# Shaping a minibinder for a SnoaL-like protein

The target is a SnoaL-like domain-containing protein from the fungal group Massarineae, possibly a single domain of it. Its binding site is mostly helical, with nearby loops, and mixes nonpolar and charged side chains.

Target sequence: MEKKESARLRTARAWIDVFTTLDPSPLHAILSPTYQQTYGPNTLASIGIGPYDKAGFIAYVSNLSNRMTSFIVTVDEIIDSESSNAVCAWTNTDARFRKEVTDGETWEYRGQSLLMFWFDGEGRIERCMEVVDSKKTLDELLPLFAKAKVNWEGVGE

Starting minibinder, 66 residues: GKKFRLRDLSPEEWAVVLRYAAFLYKAYKERAERNGKSDAEADAQFLQDDPEAYAAYIYYVLRKNQ

This is the structural model for those sequences.
């Protein structure tokens, strides 16, 4: 008996797998021209995390590699909804930073996210919403991102 | 021109913006110290690299101290 995944599931997994290498190349084919990436909870919008259109999201992912070696997303649960033409994934994230930005420290961050994907009529992702753990993001990840950004800007000085 | 856009944020939105700006400021100070640079040079670098975040941080300091 052969297990079969829907095209929706395969496409959602392809989106998720991009974060292992932070190479956005696969996104060109799997994202709708009208793609929108948003983040929740609402309080995170105020710090400029999204929304992104297709080009903006591809640029965002590419830019992460300046500070990070990976932002691995591991799927704990995934639900394929044929009736809604949607996929929902409960995930864990593991942020790994480049040595150039950690200032000799050991940085570790693990988080959780709920991902919602909606698909267009051609099977491409037209919208993604990522809902994150806002407390852990603001208390733990945000200071690391800020320090990494500033340190990366200073590389080569 | 007033900084009208900054004044349109809700208190919750302001709290998040100010936390991030404060993290950035701390990072610029630490980088300057590692490189033998002054506090004034750290401020100049922050303003040069991220003027909106610098303005938000200065607004926070002025509000907190007034």
């Amino acid at each position: 008996m052969e297990k079969k995944e829907s095209a929706r599931l395969r496409t959602a997994r392809a989106w998720i797998d991009v974060f292992t290498t932070l190479d956005p190349s696969p996104l060109h084919a799997i994202l709708s021209p009208t793609y929108q990436q948003t983040y929740g909870p609402n309080t995170l919008a105020s710090i400029g995390i999204g929304p992104y259109d297709k080009a903006g999201f591809i640029a965002y992912v590419s830019n992460l590699s300046n500070r990070m070696t990976s932002f691995i997303v591991t799927v704990d649960e995934i639900i394929d909804s044929e009736s809604s033409n949607a996929v929902c994934a409960w995930t864990n994230t593991d942020a790994r930073f480049r040595k150039e930005v950690t200032d000799g420290e050991t940085w570790e961050y693990r988080g959780q996210s709920l991902l919602m994907f909606w698909f267009d009529g051609e099977g491409r992702i037209e919208r993604c919403m990522e809902v994150v753990d806002s407390k852990k993001t603001l208390d733990e990840l945000l200071p690391l991102f800020a320090k990494a950004k500033v340190n990366w800007e200073g590389v080569g000085e | 021109g007033k900084k009208f856009r900054l004044r349109d944020l809700s208190p919750e939105e302001w709290a998040v913006v100010l936390r991030y700006a404060a993290f950035l400021y701390k990072a610029y100070k630490e980088r300057a110290e590692r490189n033998g640079k002054s506090d004034a040079e750290a401020d100049a670098q922050f303003l040069q690299d991220d003027p909106e975040a610098y303005a938000a941080y200065i607004y926070y300091v002025l509000r907190k101290n007034q």

All structures and outcomes here are computed predictions, untested in the laboratory. Each round changes binder residues in the baseline, the best design so far.

## Helix 1 and the N-terminal loop

What does R5->K/R31->Y do, when R5 has no stable contact but R31 hydrogen-bonds to the backbone of target V150, lies against V150 and G154, and pairs with E157? Predicted binding is reduced, and the starting design stays. The variant cannot be placed reliably on the target, so contacts offer no explanation.

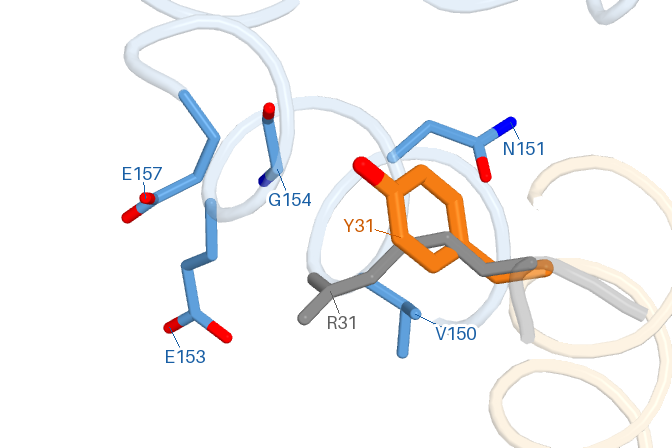
R31->Y near target V150, G154 and E157, with the old side chain gray, the new one orange and target residues blue. The close-ups each come from a single predicted structure, whose polar contacts are dashed; some don't hold up in repeat predictions, and the text doesn't count them.

How about K2->I/E13->Q, where K2 lacks a lasting partner and E13 rests on target S46? Predicted affinity rises, making this the baseline. I2 nestles against target I47 and I49. Q13 touches target T43 and S46 and hydrogen-bonds to the N42 backbone and S46, while binder E12 leaves T43. Either the nonpolar packing or the hydrogen bonds could be responsible.

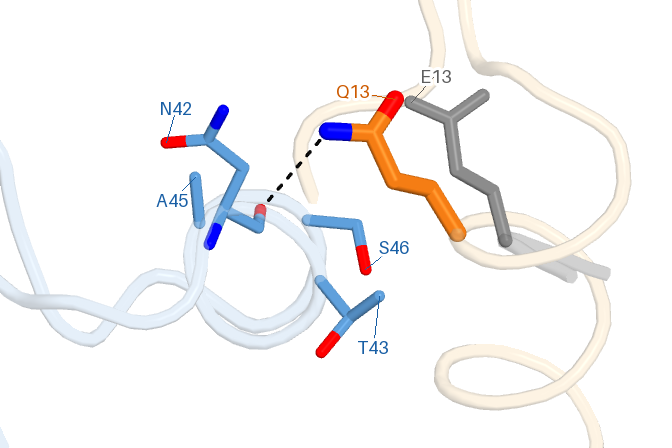
E13->Q beside target N42, T43 and S46.

Binder F23 lies against target L142 and P143, and binder Q45 grazes target E157; what follows from F23->Y/Q45->R? The pair is predicted to be beneficial and is kept. Y23 preserves the packing and adds a hydrogen bond to the backbone of target L138. R45 bonds to the backbone of target E153 and forms a salt bridge with E157, which binder R31 and N35 release. Both new polar groups plausibly help.

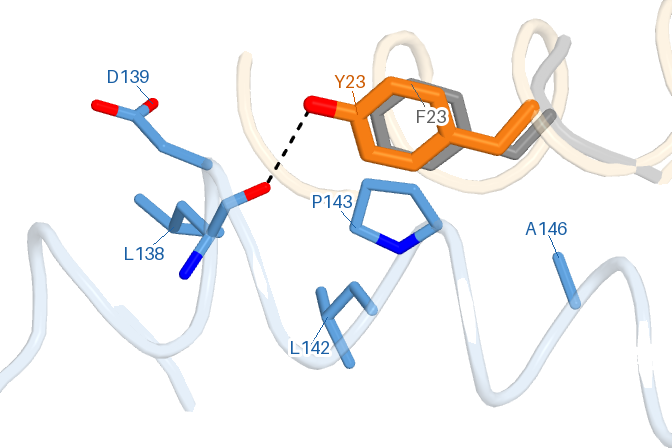
F23->Y with target L138, L142 and P143.

What of I2->E/F4->N/A27->V, given that I2 covers target I47 and I49, F4 meets target I47, and A27 meets target K147 and V150? This design is predicted to bind more weakly and is dropped. V27 keeps alanine's partners, but E2 and N4 disengage, and the loop loses its backbone hydrogen bonds to target S46, I47 and G48. Polar side chains probably suit the isoleucine patch poorly.

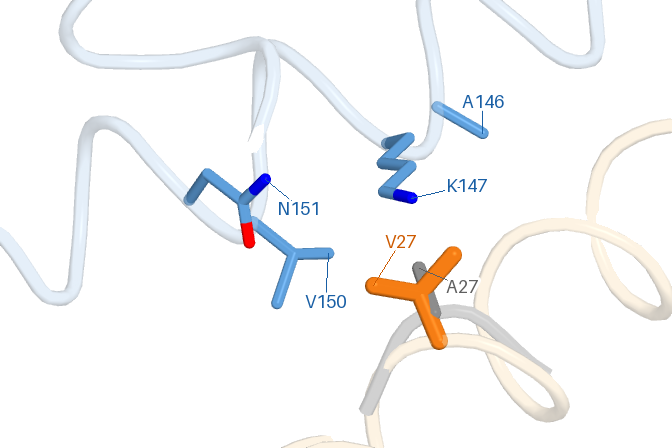
A27->V facing target K147 and V150.

R19 touches target L138 and pairs with D139, while R31 still holds target V150 and G154. How does R19->T/R31->Y fare? It is predicted to be neutral, so the baseline stands. T19 keeps only L138, and Y31 spreads over target V150, N151 and G154 without the backbone bond. Binder E30 also loses its salt bridge to target K147. The ring's packing may offset these polar losses.

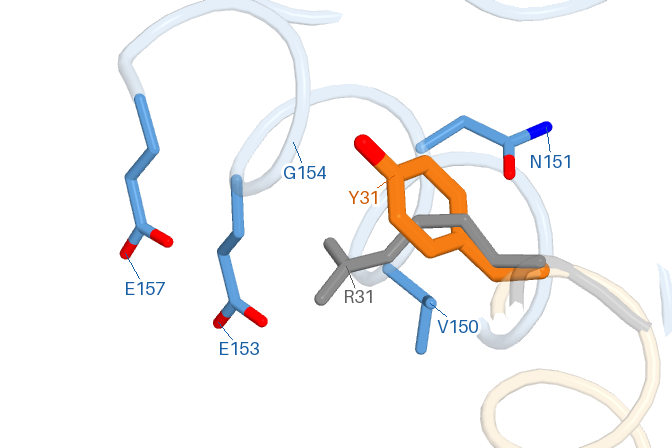
R31->Y alongside target V150, N151 and G154.

Does I2->L/R5->K matter, with I2 on target I47 and I49 and R5 bonded backbone to backbone with target S46? Predicted binding is essentially unchanged, and neither change is kept. L2 reaches only I47, K5 has no stable partner, and binder K3 loses its backbone bonds. The contacts do not explain why this costs so little.

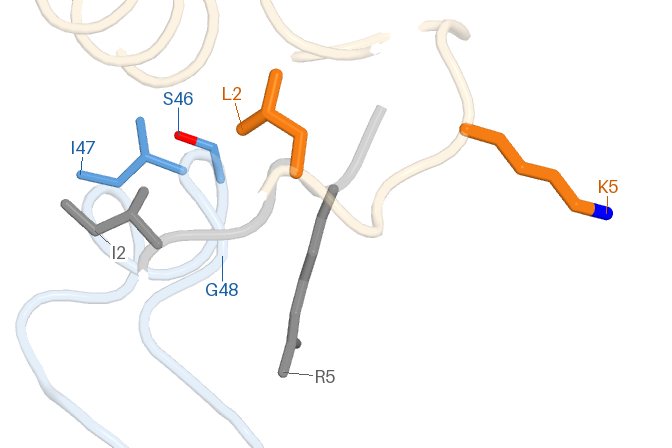
I2->L/R5->K near target S46, I47 and G48, with the old binder laid onto the new pose.

Y23 contacts target L138, L142 and P143, and R31 contacts target V150 and G154; where does Y23->V/R31->K lead? Predicted affinity falls sharply, and the baseline remains. V23 reaches only P143, while K31 keeps the V150 contacts but loses G154. Salt bridges to target K147 and K149 also disappear. The shorter side chains likely cover this helix less well, though their effects cannot be separated.

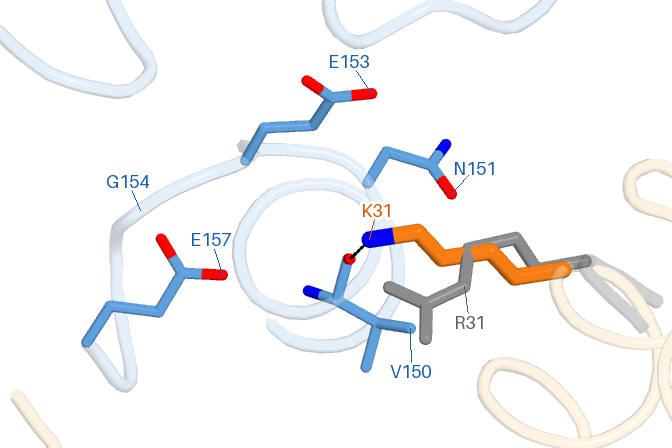
R31->K next to target V150 and G154.

What happens with F4->L/L47->K/K64->Q, where F4 leans on target I47 and binder L47 and K64 make no lasting contact? The set is predicted to boost binding and becomes the baseline. L4 settles on target S46, binder K47 and Q64 remain unengaged, and the loop's backbone bonds to the target are lost. Nothing in these contacts clearly accounts for the gain.

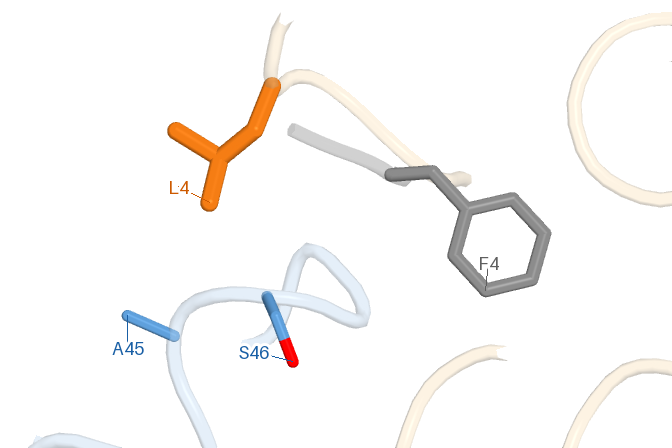
F4->L by target A45 and S46, with the old binder superimposed on the new pose.

## The face toward the target's C-terminal region

With L24 against target A146 and R31 against target V150 and G154, what does L24->Y/R31->Q bring? Predicted binding is greatly reduced, so both changes are discarded. Y24 additionally reaches target K149, but binder Y20 loses A146, and Q31 retains only packing with V150. Crowding near A146 or the reduced contact at position 31 could be the cause.

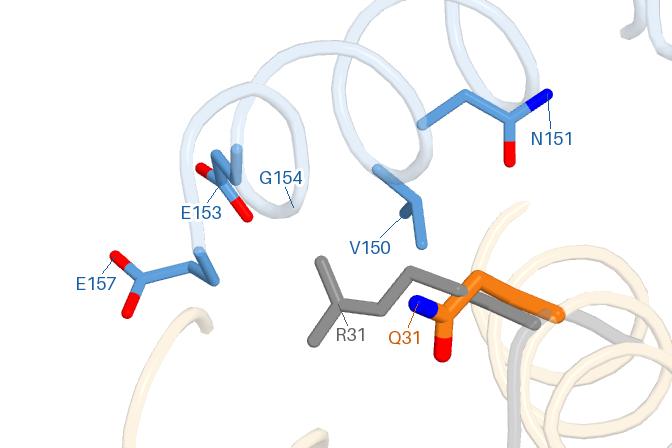
R31->Q with target V150, N151 and G154.

And L4->V/R31->E, which replaces the leucine on target S46 and that same arginine on V150 and G154? It is predicted to be strongly deleterious and is set aside. No dependable bound arrangement emerges. Glutamate might be repelled by target E153 and E157, but the valine could contribute too.

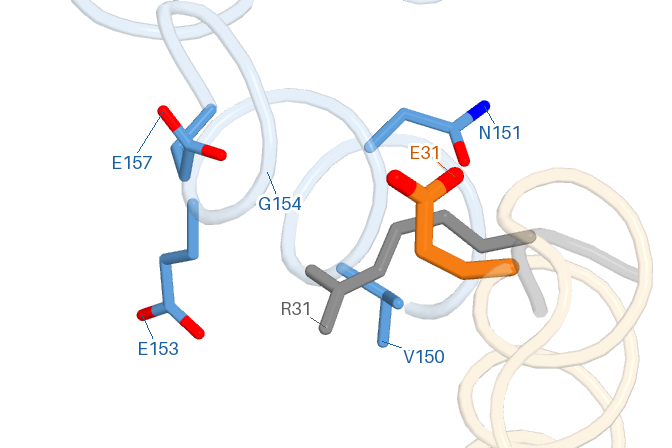
R31->E near target V150, E153 and E157.

One turn beyond R31's hold on target V150 and G154, binder R34 pairs with target D103 and hydrogen-bonds to N151. What comes of R31->F/R34->H? The changes are predicted to diminish binding and are not kept. F31 covers target V150, N151 and G154, whereas H34 only brushes D103. Tyrosine packs similarly at position 31 in a neutral round, which casts suspicion on the loss of R34.

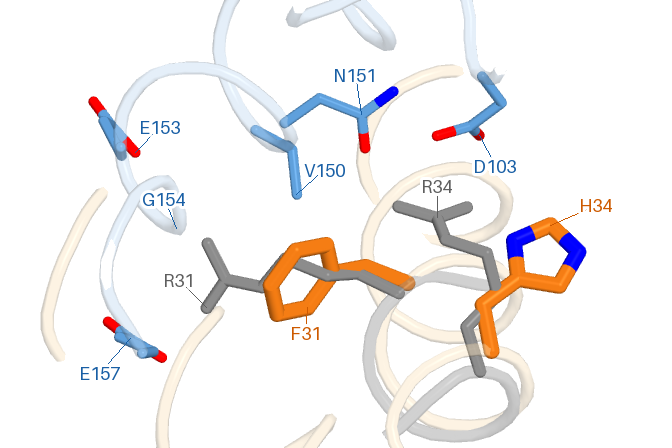
R31->F/R34->H with target D103, V150, N151 and G154.

What does R19->F do alone, replacing the arginine that meets target L138 and D139? Predicted affinity falls, and R19 stays. F19 holds neither partner. Threonine also gives up the salt bridge, yet keeps L138 in its neutral round, so losing the packing as well may be what matters.

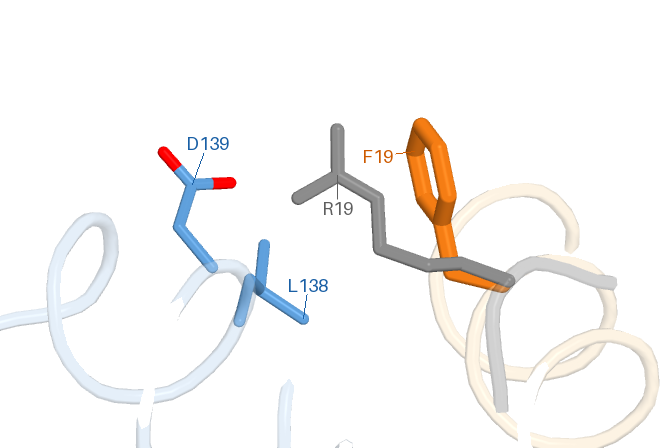
R19->F beside target L138 and D139.

## Around target S46, and the charged rim

V16 sits on target I47 and L138, R34 engages target D103 and N151, and R45 pairs with target E157; how does V16->N/R34->E/R45->H compare? It is predicted to bind more weakly, leaving the baseline in place. N16 keeps L138 and bonds to the backbone of target T43, but E34 brings negative charge near D103, and H45 scarcely reaches E157. Poorer charge matching is a likely contributor.

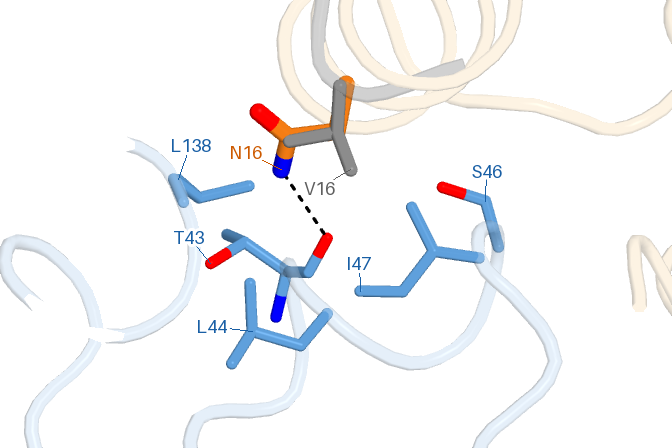
V16->N among target T43, I47 and L138.

What is the effect of V17->A, where valine presses on target S46? Predicted binding is improved, and A17 joins the baseline. Alanine only skims S46, but binder I2 gains packing with target I49 and F145, and binder K3 regains its backbone bond to target I47. Binder Q13 and Y20 each shed some packing. The smaller side chain may leave the loop room to settle.

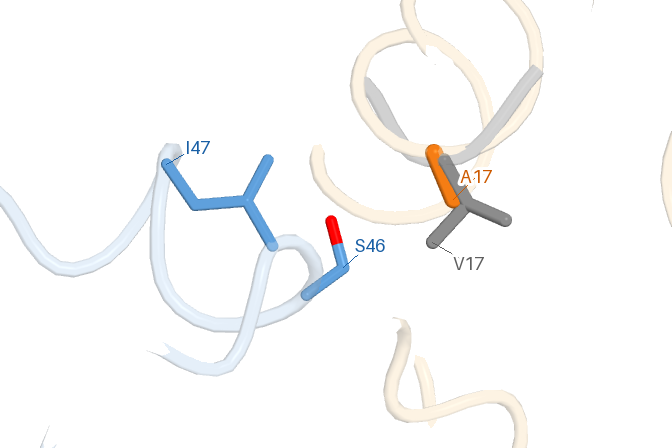
V17->A next to target S46 and I47.

L9 also rests on target S46, and E30 pairs with target K147. What results from L9->V/E30->R? Predicted affinity falls steeply, and the pair is rejected. V9 hardly reaches S46, while R30 loses the salt bridge and merely grazes target D103, against which binder R34 stops packing. Both the shortened side chain and the charge reversal near a lysine could hurt.

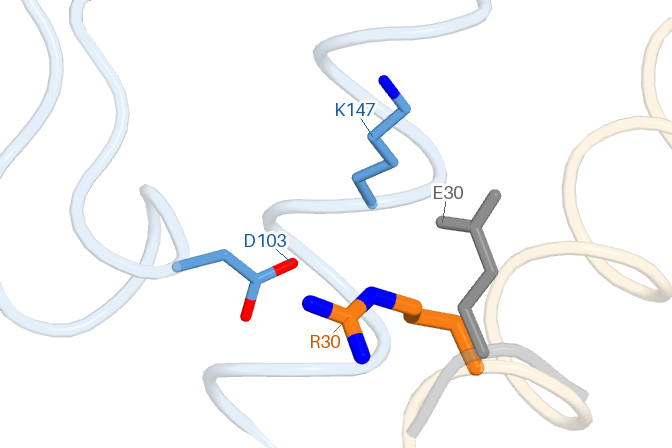
E30->R with target D103 and K147.

Does G1->S make a difference, when glycine lightly brushes target G48, I49, Y52, Y60 and N63? The change is predicted to be neutral, and G1 stays. Serine's contacts are similarly faint, although binder L4 slips off target I47. This terminus probably contributes little.

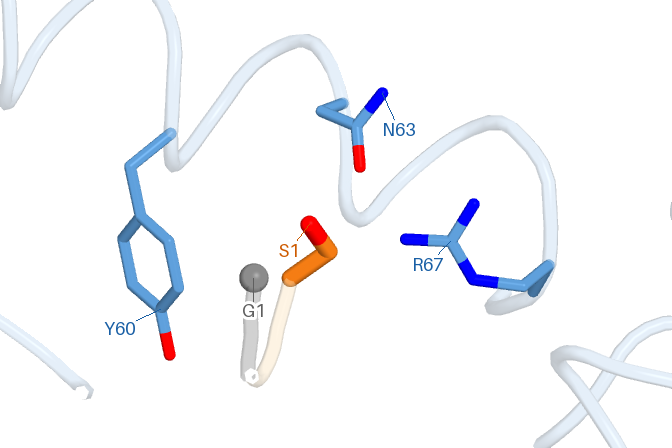
G1->S near target Y60, N63 and R67.

Where does Q13->E/K29->R/R45->Q leave things, given that Q13 engages target N42, T43 and S46, K29 has no stable partner, and R45 pairs with target E157? It is predicted to be deleterious, so the baseline holds. E13 keeps only the backbone bond with S46, and R29 and Q45 are unengaged, though binder R31 and N35 return to E157. Unlike glutamine's amide, a carboxylate cannot donate a hydrogen bond to the N42 backbone, which may explain part of the loss.

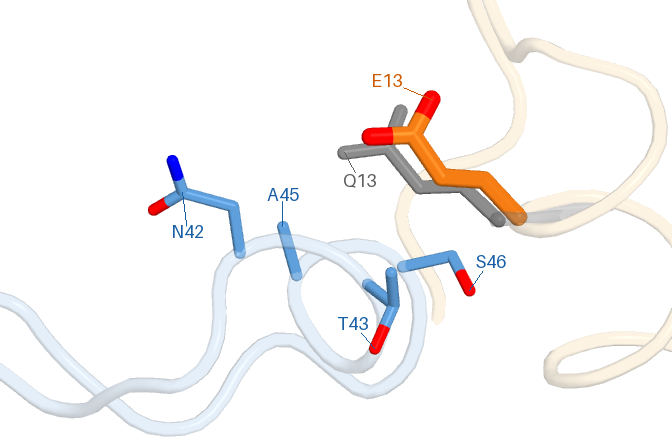
Q13->E beside target N42, T43 and S46.

## The whole interface

The best design carries K2->I/F4->L/E13->Q/V17->A/F23->Y/Q45->R/L47->K/K64->Q. It is predicted to bind far more tightly than the start, with a confidently modelled interface.

Final sequence: GIKLRLRDLSPEQWAVALRYAAYLYKAYKERAERNGKSDAEADARFKQDDPEAYAAYIYYVLRQNQ

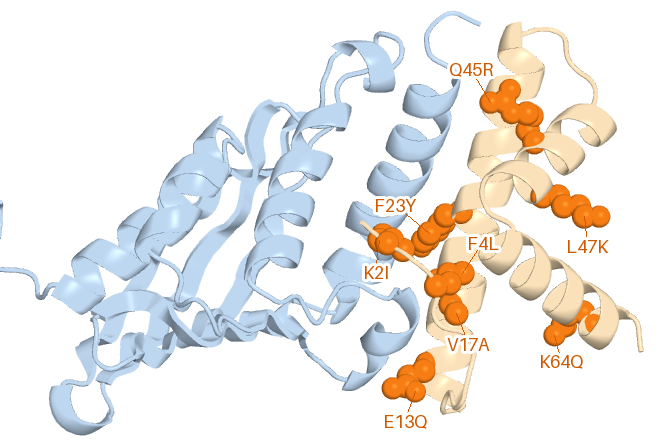
The final complex, with the target pale blue, the binder pale orange and side chains that differ from the start as orange spheres.

Most changes come in groups, so individual preferences are inferences. The predictions favor nonpolar binder residues at positions 2, 4 and 9 around target S46, I47 and I49, with a hydrogen-bond donor at 13 and a small side chain at 17. Binder V16, Y20, Y23, L24, A27 and Y28 form the central packing face, where Y23 offers both a ring and a hydroxyl.

Around that face, they favor complementary charge: binder arginines at 19, 34 and 45 for target D139, D103 and E157, and glutamate at 30 for target K147. Arginine at 31 suits target V150 and G154, though tyrosine is tolerated in one combination. They disfavor polar replacements at 2 and 4, shorter side chains at 9 and 23, phenylalanine at 19, and charge reversals at 30, 31 and 34.